# Designing a helical minibinder against a MarR family regulator

The target is a MarR family winged helix-turn-helix transcriptional regulator from Oscillospiraceae: MEQERVKFWEVWGQSDALYEEWANAHGLSSTQLFVFYALDQRKGITQKMLAEYTGIPKQTINNAVRSLKSEEYIVLSTECSDRREKQVVLTEKGRAYSKELLIPLYDLEERVFEIMGEERVRQLIHSAMLFNTIFEKEMNRGKKGNEHKIE

The starting design is a 76-residue minibinder: SKELERELKRLLAKASPLFSEKMAIEAKIVKVRNAGSSPKNKKKLKKYRKQLKKVKKKISKTVDKIMDVQEKLNAQ

Backbone model:
């Protein structure tokens, strides 16, 4: 018996695998790719914020950041210490590498979205947002539903 | 019933612009954060975060209604 949750899980996994394949072809893990992607979009981001933004576990993000730091692509900065955590900042080497890495990826993503068409892309994004909203509500209701409610 | 299906369609159509509004506010927050942490930018962030909270609440209420209508449709 085929179920929508199994189909969804498999399709989502196939999308993850495509990004993994792109990253591996460039000598990176998908986590490292997503760190570069996030740093290109956001300034002043900490390792905690990277984990929140990407949805990747904090320890996995920390490992990727350590690896990128050892290759001198990033540094950890305390110039804005009002956040109590160091910010992940691209070096000049990291910025140059990030540009060469991400421009072809952005071009690929834009071609895919163009072929899908504006309406389909909008519906995909809105359906995902609806899924996330319902999932969160059902997950929290499950916690409350397991509690014995006092009259 | 046709009334429940019409109501579901109306609620989904109401949710779409709210999702778009949420994304637009989130984009503004990113842009202000990227511009730095000046006192002016901190005020903008506080304003946008308040707007974001309001639109999230509207989305949550609309989705609650969608879930209620869908539950009734599934019970048919």
């Amino acid at each position: 018996m085929e179920q929508e949750r199994v189909k969804f899980w498999e399709v989502w996994g196939q999308s993850d695998a495509l990004y993994e394949e792109w990253a591996n072809a460039h000598g990176l893990s998908s986590t490292q790719l997503f760190v570069f992607y996030a740093l290109d979009q956001r300034k002043g981001i900490t390792q905690k914020m990277l984990a929140e933004y990407t949805g990747i576990p904090k320890q996995t993000i920390n490992n990727a950041v350590r690896s990128l730091k050892s290759e001198e692509y990033i540094v950890l900065s305390t110039e804005c210490s009002d956040r109590r955590e160091k910010q992940v900042v691209l070096t000049e080497k990291g910025r140059a590498y990030s540009k060469e890495l991400l421009i072809p990826l952005y071009d690929l993503e834009e071609r895919v979205f163009e072929i899908m068409g504006e309406e389909r892309v909008r519906q995909l994004i809105h359906s995902a947002m609806l899924f996330n909203t319902i999932f969160e509500k059902e997950m929290n209701r499950g916690k409350k539903g397991n509690e014995h409610k006092i009259e | 019933s046709k009334e429940l299906e019409r109501e579901l369609k109306r609620l989904l159509a109401k949710a779409s612009p709210l999702f778009s509004e949420k994304m637009a506010i989130e984009a503004k927050i990113v842009k202000v954060r990227n511009a730095g942490s000046s006192p002016k930018n901190k005020k903008k962030l506080k304003k946008y975060r308040k707007q974001l909270k309001k639109v999230k609440k509207k989305i949550s209420k609309t989705v609650d209604k969608i879930m209620d209508v869908q539950e009734k449709l599934n019970a048919q």

The site has two parts. Along a helical stretch of the target, Ile125, His126, Met129 and Leu130 meet the binder's first helix, while Leu130, Thr133, Ile134, Lys137 and Glu138 meet its second. The first helix also reaches target Gln41 and the adjoining loop residues Arg42 and Lys43.

All structures and binding effects described here are computed, not measured. Each mutant is compared with the parent sequence, meaning the best design up to that point.

## The two binder helices

The binder bearing Leu12Tyr + Met23Asn + Arg33Leu + Val63Gly is predicted to fall far short of the parent sequence. In the parent, Met23 rests against target Ile125 and Met129, and Val63 against target Leu130, Thr133 and Lys137, whereas Leu12 and Arg33 are peripheral. The mutant cannot be placed reliably. Lost hydrophobic packing on both helices is a plausible cause, although no substitution is isolated.

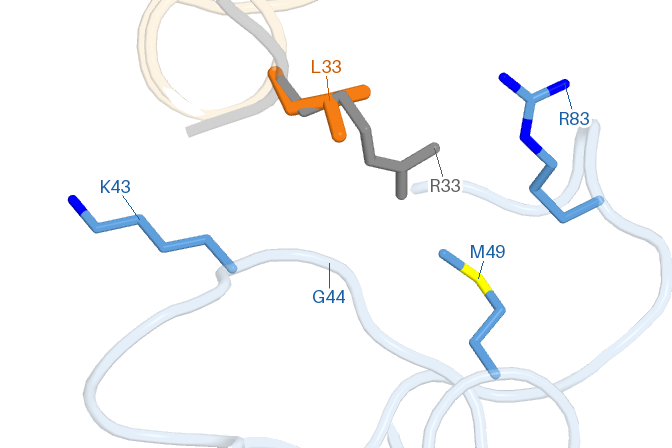
Arg33Leu overlaid on the parent pose, with the old side chain gray, the new one orange, and target Lys43, Gly44, Met49 and Arg83 blue. In every panel, a dashed line is a polar contact in that particular model; some don't hold up in repeat predictions, and the text doesn't count them.

With Ile59Pro installed, the design is expected to be a far inferior binder. Ile59 only grazes target Thr133, and proline keeps no stable contact, although binder Ser16 gains packing against target His126. So small a loss suggests that the damage is structural: proline lacks a backbone amide hydrogen and probably disrupts the second helix.

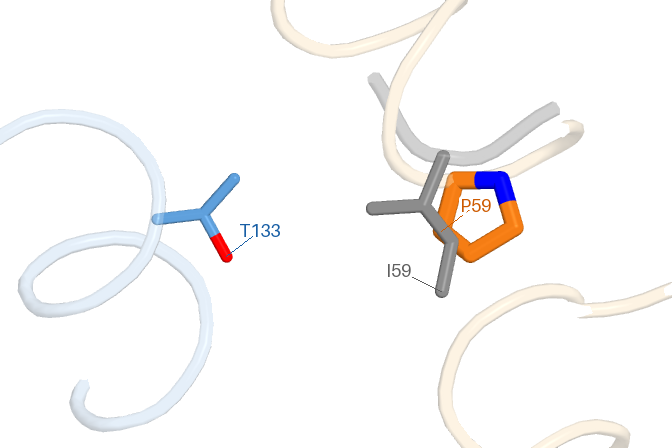
Ile59Pro beside target Thr133.

The complex with the Asp64Arg + Met67Arg mutant is modelled as much less tight than the parent complex. On the second helix, Asp64 forms a salt bridge with target Lys137, and Met67 lies against target Ile134, Lys137 and Glu138. No dependable arrangement emerges for the mutant, perhaps because two positive charges now crowd that lysine.

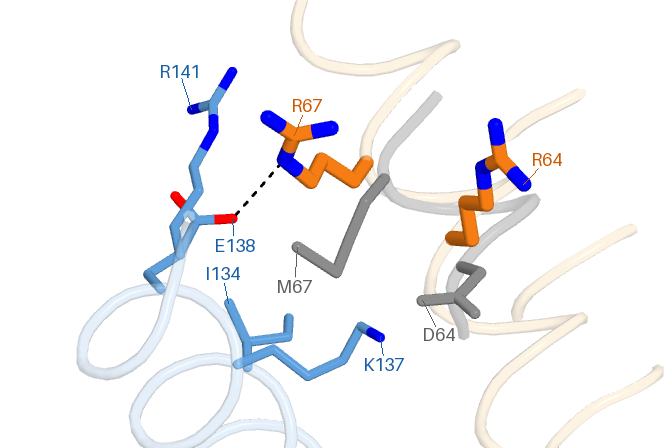
Asp64Arg + Met67Arg with target Ile134, Lys137, Glu138 and Arg141.

The binder bearing Phe19Gln is predicted to underperform the parent sequence by a wide margin. From the first helix, Phe19 packs against target His126, Met129 and Leu130. Glutamine alone leaves the binding mode uncertain, suggesting that a flexible amide cannot replace the ring on this largely nonpolar patch.

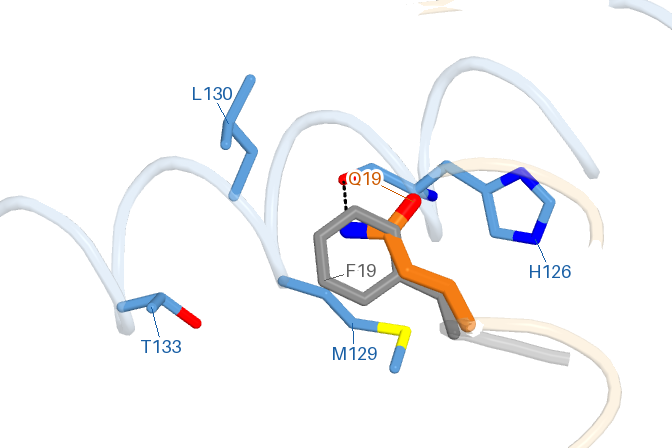
Phe19Gln with target His126, Met129, Leu130 and Thr133.

With Ser16His + Phe19Met + Ser20Thr + Asp64Gln installed, computed binding is far weaker. These substitutions alter the marginal contact of Ser16, the packing of Phe19, the hydrogen bond from Ser20 to target His126 and the Asp64 salt bridge. The mutant has no trustworthy pose, and their effects cannot be separated.

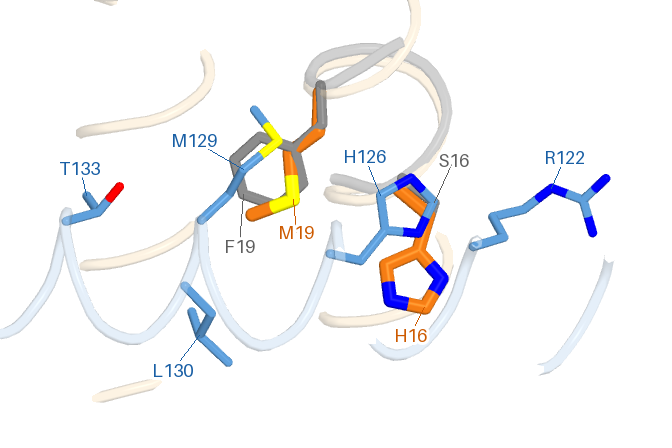
Ser16His + Phe19Met near target Arg122, His126, Met129 and Leu130.

## The target loop around Arg42

The Arg33Glu mutant is predicted to bind more tightly than the parent sequence. Arg33, on the first helix, merely brushes target Met49, whereas Glu33 forms a salt bridge with target Arg42. An acidic side chain appears to suit a loop carrying both arginine and lysine. This mutant becomes the parent sequence.

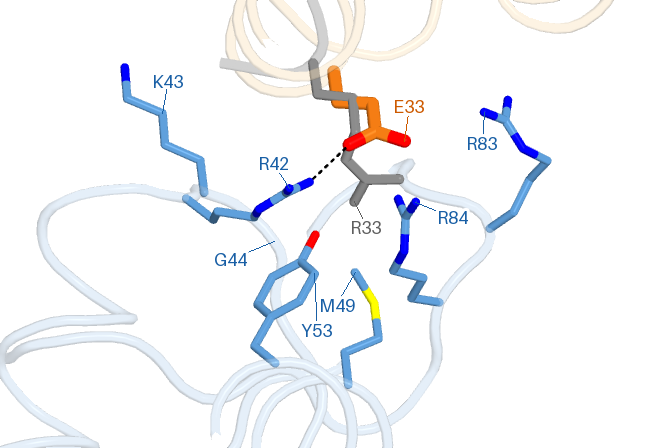
Arg33Glu among target residues including Arg42, Lys43 and Met49.

The binder bearing Val30Ile + Glu33Arg + Asn34Pro + Ile59Val is predicted to underperform the new parent. Arg33 exchanges the bridge to target Arg42 for one to target Glu52, but approaches the like charge of target Lys48. Pro34 touches target Gly44 and Met49 and loses the hydrogen bonds from Asn34 to the backbone of target Gln41 and Lys43. These losses probably outweigh the added contact of Ile30 with target Tyr53, while position 59 stays peripheral.

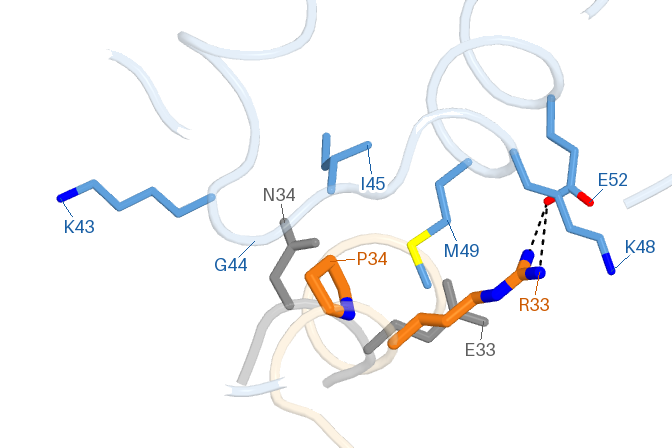
Glu33Arg + Asn34Pro near target Gly44, Lys48, Met49 and Glu52, with the parent overlaid on the new pose.

With Lys22Gln + Val30Ile + Lys42Asp + Lys57Arg installed, the design is expected to be a superior binder. Gln22 packs against target Met129, which lysine only skimmed, and Ile30 retains the contact with target Arg42. Binder positions 42 and 57 make no lasting contact before or after. Elsewhere, binder Glu71 gains a salt bridge to target Arg141, and binder Val63 loses its packing on target Leu130. The contacts single out no cause, and all four substitutions are carried forward.

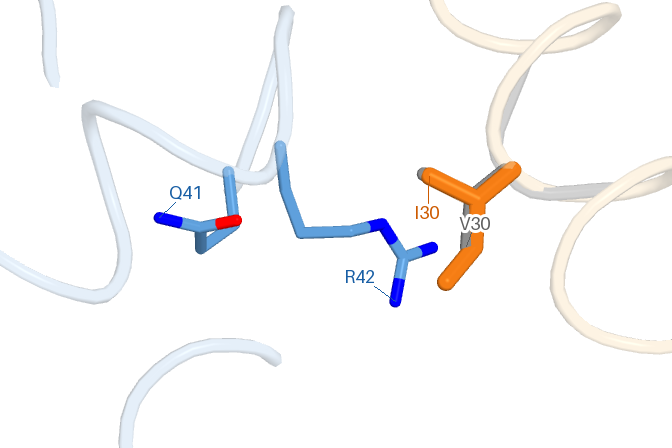
Val30Ile beside target Gln41 and Arg42.

## The helical surface from His126 to Lys137

The complex with the Phe19Ser + Asn34Met + Asp64Glu + Met67Phe mutant is computed to be far weaker than the parent complex. Its geometry is unresolved. Removing both the Phe19 ring and the Asn34 amide could loosen both parts of the site, and the two substitutions facing target Lys137 may also contribute.

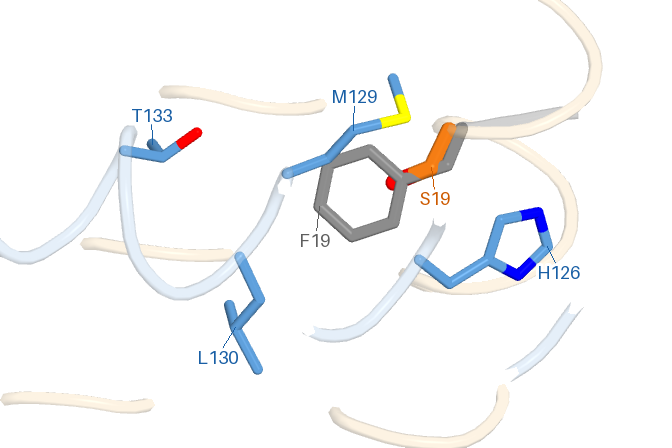
Phe19Ser overlaid on the parent pose, with target His126, Met129, Leu130 and Thr133.

The binder bearing Ser16Lys + Ile30Val + Ser60Phe + Asp64Ile is predicted to perform far below the parent sequence. Target Lys137 loses its hydrogen bond from Ser60 and its salt bridge with Asp64. Instead, Phe60 leans on target Thr133 and Ile64 on the lysine, probably leaving its charge poorly compensated. Val30 makes only slight contact with target Arg42, and Lys16 remains marginal.

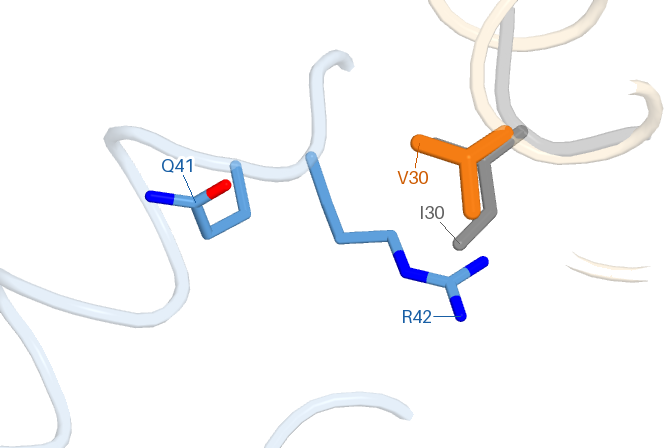
Ile30Val beside target Gln41 and Arg42.

With Phe19Asn installed, the design is expected to be a much poorer binder. Asn19 still meets target His126 and Met129 but no longer reaches Leu130. As with glutamine, a smaller polar group seems to cover this patch inadequately.

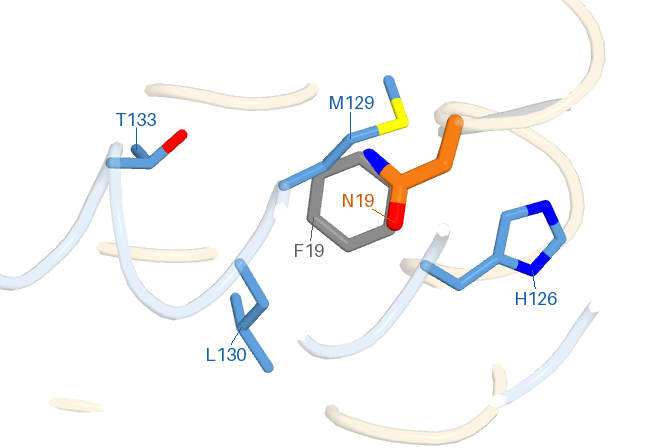
Phe19Asn facing target His126, Met129, Leu130 and Thr133.

The Phe19Leu + Ser60Ala mutant is predicted to bind much less tightly than the parent sequence. Leu19 keeps the same target partners as phenylalanine, while Ala60 cannot hydrogen-bond to target Lys137. The penalty may reflect that missing bond, a poorer fit of leucine than of the flat ring, or both.

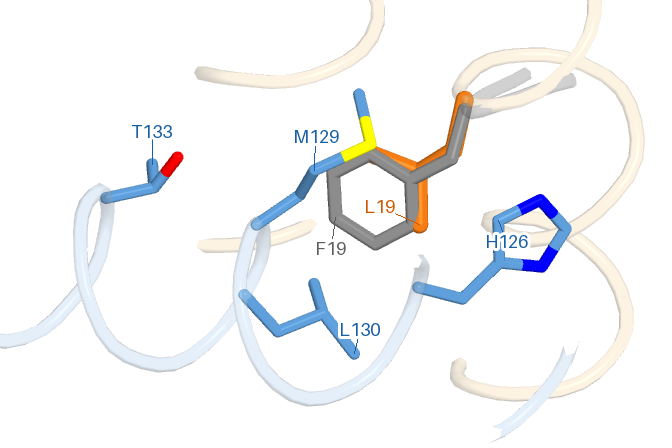
Phe19Leu with target His126, Met129, Leu130 and Thr133.

The binder bearing Pro17Ala + Ser20Glu is predicted to outperform the parent sequence. Glu20 preserves the hydrogen bond to target His126 and adds packing against it, and binder Ser16 now engages the histidine in both ways. Position 17 has no persistent target contact, but replacing proline may regularize the first helix. Although the Gln22 packing and Glu71 salt bridge disappear from the binder's contacts, both substitutions enter the parent sequence.

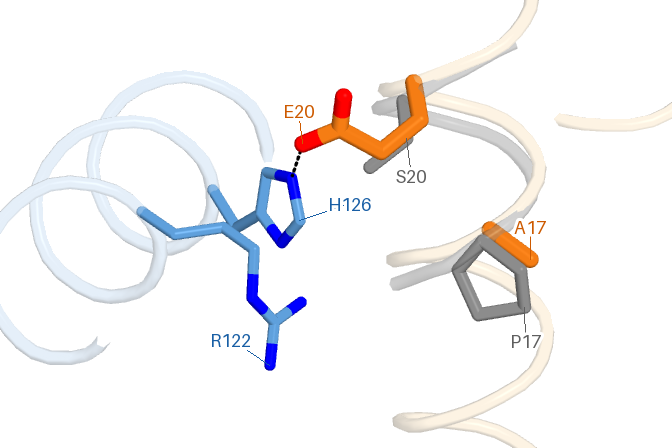
Pro17Ala + Ser20Glu near target Arg122 and His126.

With Phe19Tyr + Glu33Pro installed, the design is expected to be an inferior binder. Tyr19 hydrogen-bonds to target Thr133 and the backbone of Met129 but leaves His126, while Pro33 forfeits the bridge to target Arg42. The binder shifts, and its Asn34 bonds to the backbone of target Gly44 instead of Gln41 and Lys43. Either substitution could drive this rearrangement.

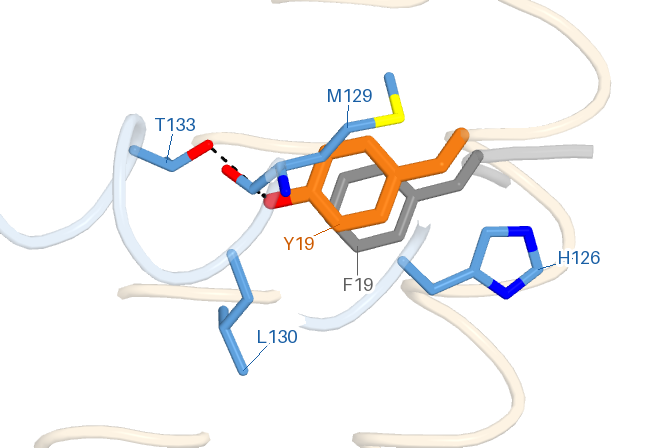
Phe19Tyr facing target His126, Met129, Leu130 and Thr133.

The complex with the Met67Leu + Glu71Asp mutant is modelled as less tight than the parent complex. Met67 spans target Lys137 and Glu138, whereas the shorter, branched leucine reaches only Lys137. Asp71 grazes target Arg141, where the parent's Glu71 has no stable contact. Reduced packing may explain the decline, together with the loss of the hydrogen bond between binder Ser16 and target His126.

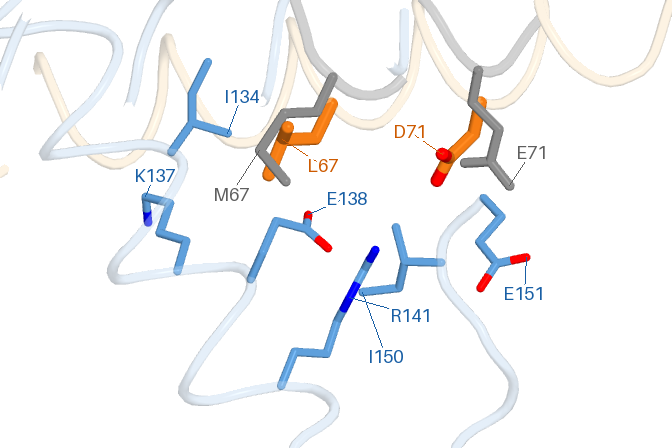
Met67Leu + Glu71Asp near target Ile134, Lys137, Glu138 and Arg141.

The binder bearing Phe19Ile + Glu71Ser is predicted to underperform the parent sequence severely. Ile19 retains target His126 and Met129 but misses Leu130, and binder Met23 loses target Met129. Neither side chain at position 71 engages the target steadily, so position 19 is the likelier cause.

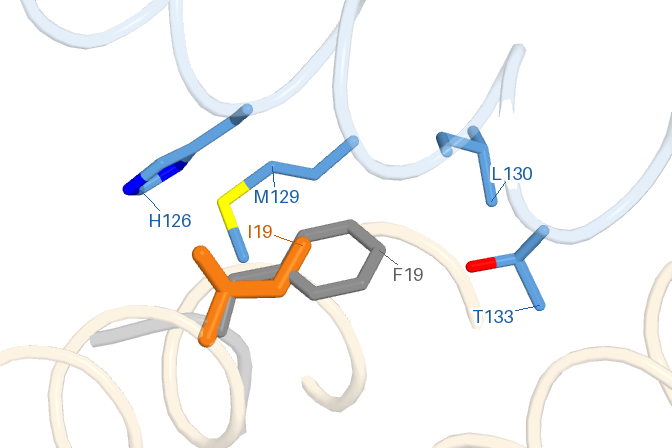
Phe19Ile with target His126, Met129, Leu130 and Thr133.

With Phe19Val + Ser60Glu installed, predicted binding is far weaker. Val19 likewise misses target Leu130, and binder Met23 again parts from target Met129. Glu60 replaces the serine hydrogen bond with a salt bridge to target Lys137, but lies near the like charge of target Glu136. The new bridge apparently cannot offset the lost packing and possible repulsion.

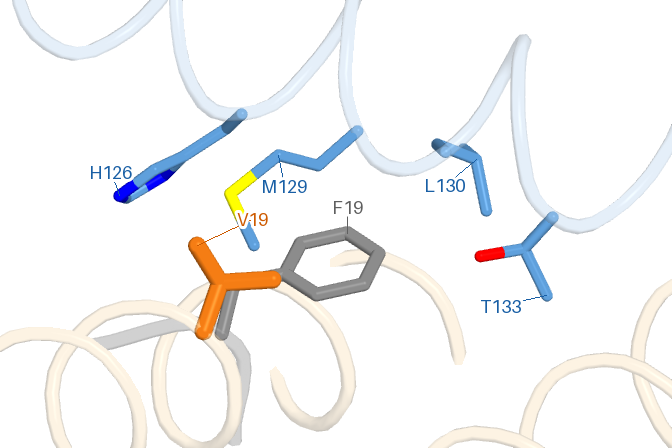
Phe19Val facing target His126, Met129, Leu130 and Thr133.

## The interface as a whole

The best design carries Pro17Ala + Ser20Glu + Lys22Gln + Val30Ile + Arg33Glu + Lys42Asp + Lys57Arg. It is predicted to bind far better than the starting design, and its interface is modelled with confidence.

Its sequence is: SKELERELKRLLAKASALFEEQMAIEAKIIKVENAGSSPKNDKKLKKYRKQLKKVKRKISKTVDKIMDVQEKLNAQ

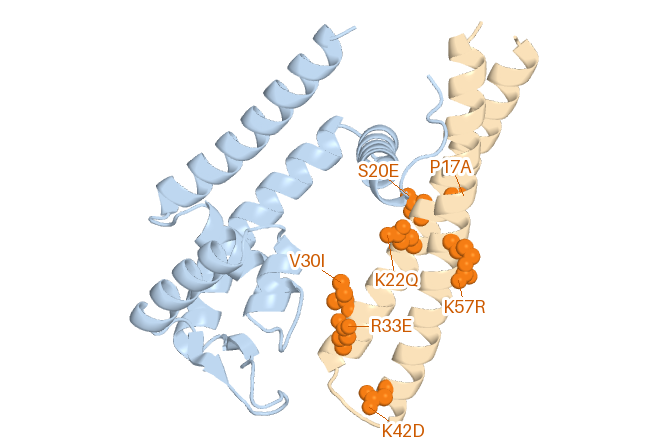
The final complex, with the target pale blue, the binder pale orange and the side chains that differ from the start as orange spheres.

On the target's helical surface, the predictions favor phenylalanine at binder position 19, covering target His126, Met129 and Leu130. Binder Met23 and Val63 extend this hydrophobic packing, and the long, flexible Met67 reaches target Lys137 and Glu138. Polar partners complete the surface: binder Ser16 and Glu20 for target His126, and binder Ser60 and Asp64 for target Lys137. At the loop, the predictions favor an acidic residue at binder position 33 and an aliphatic one at 30, both against target Arg42, with the amide of binder Asn34 bonding to the target backbone.

The predictions disfavor smaller or polar replacements for Phe19, proline within the binder helices, positive charge beside the target's basic residues, and removal of the polar partners of target Lys137. The evidence is most direct for Phe19, Glu33 and the avoidance of proline at binder position 59, where single substitutions isolate the effect. The other preferences are inferred from contacts and combined substitutions.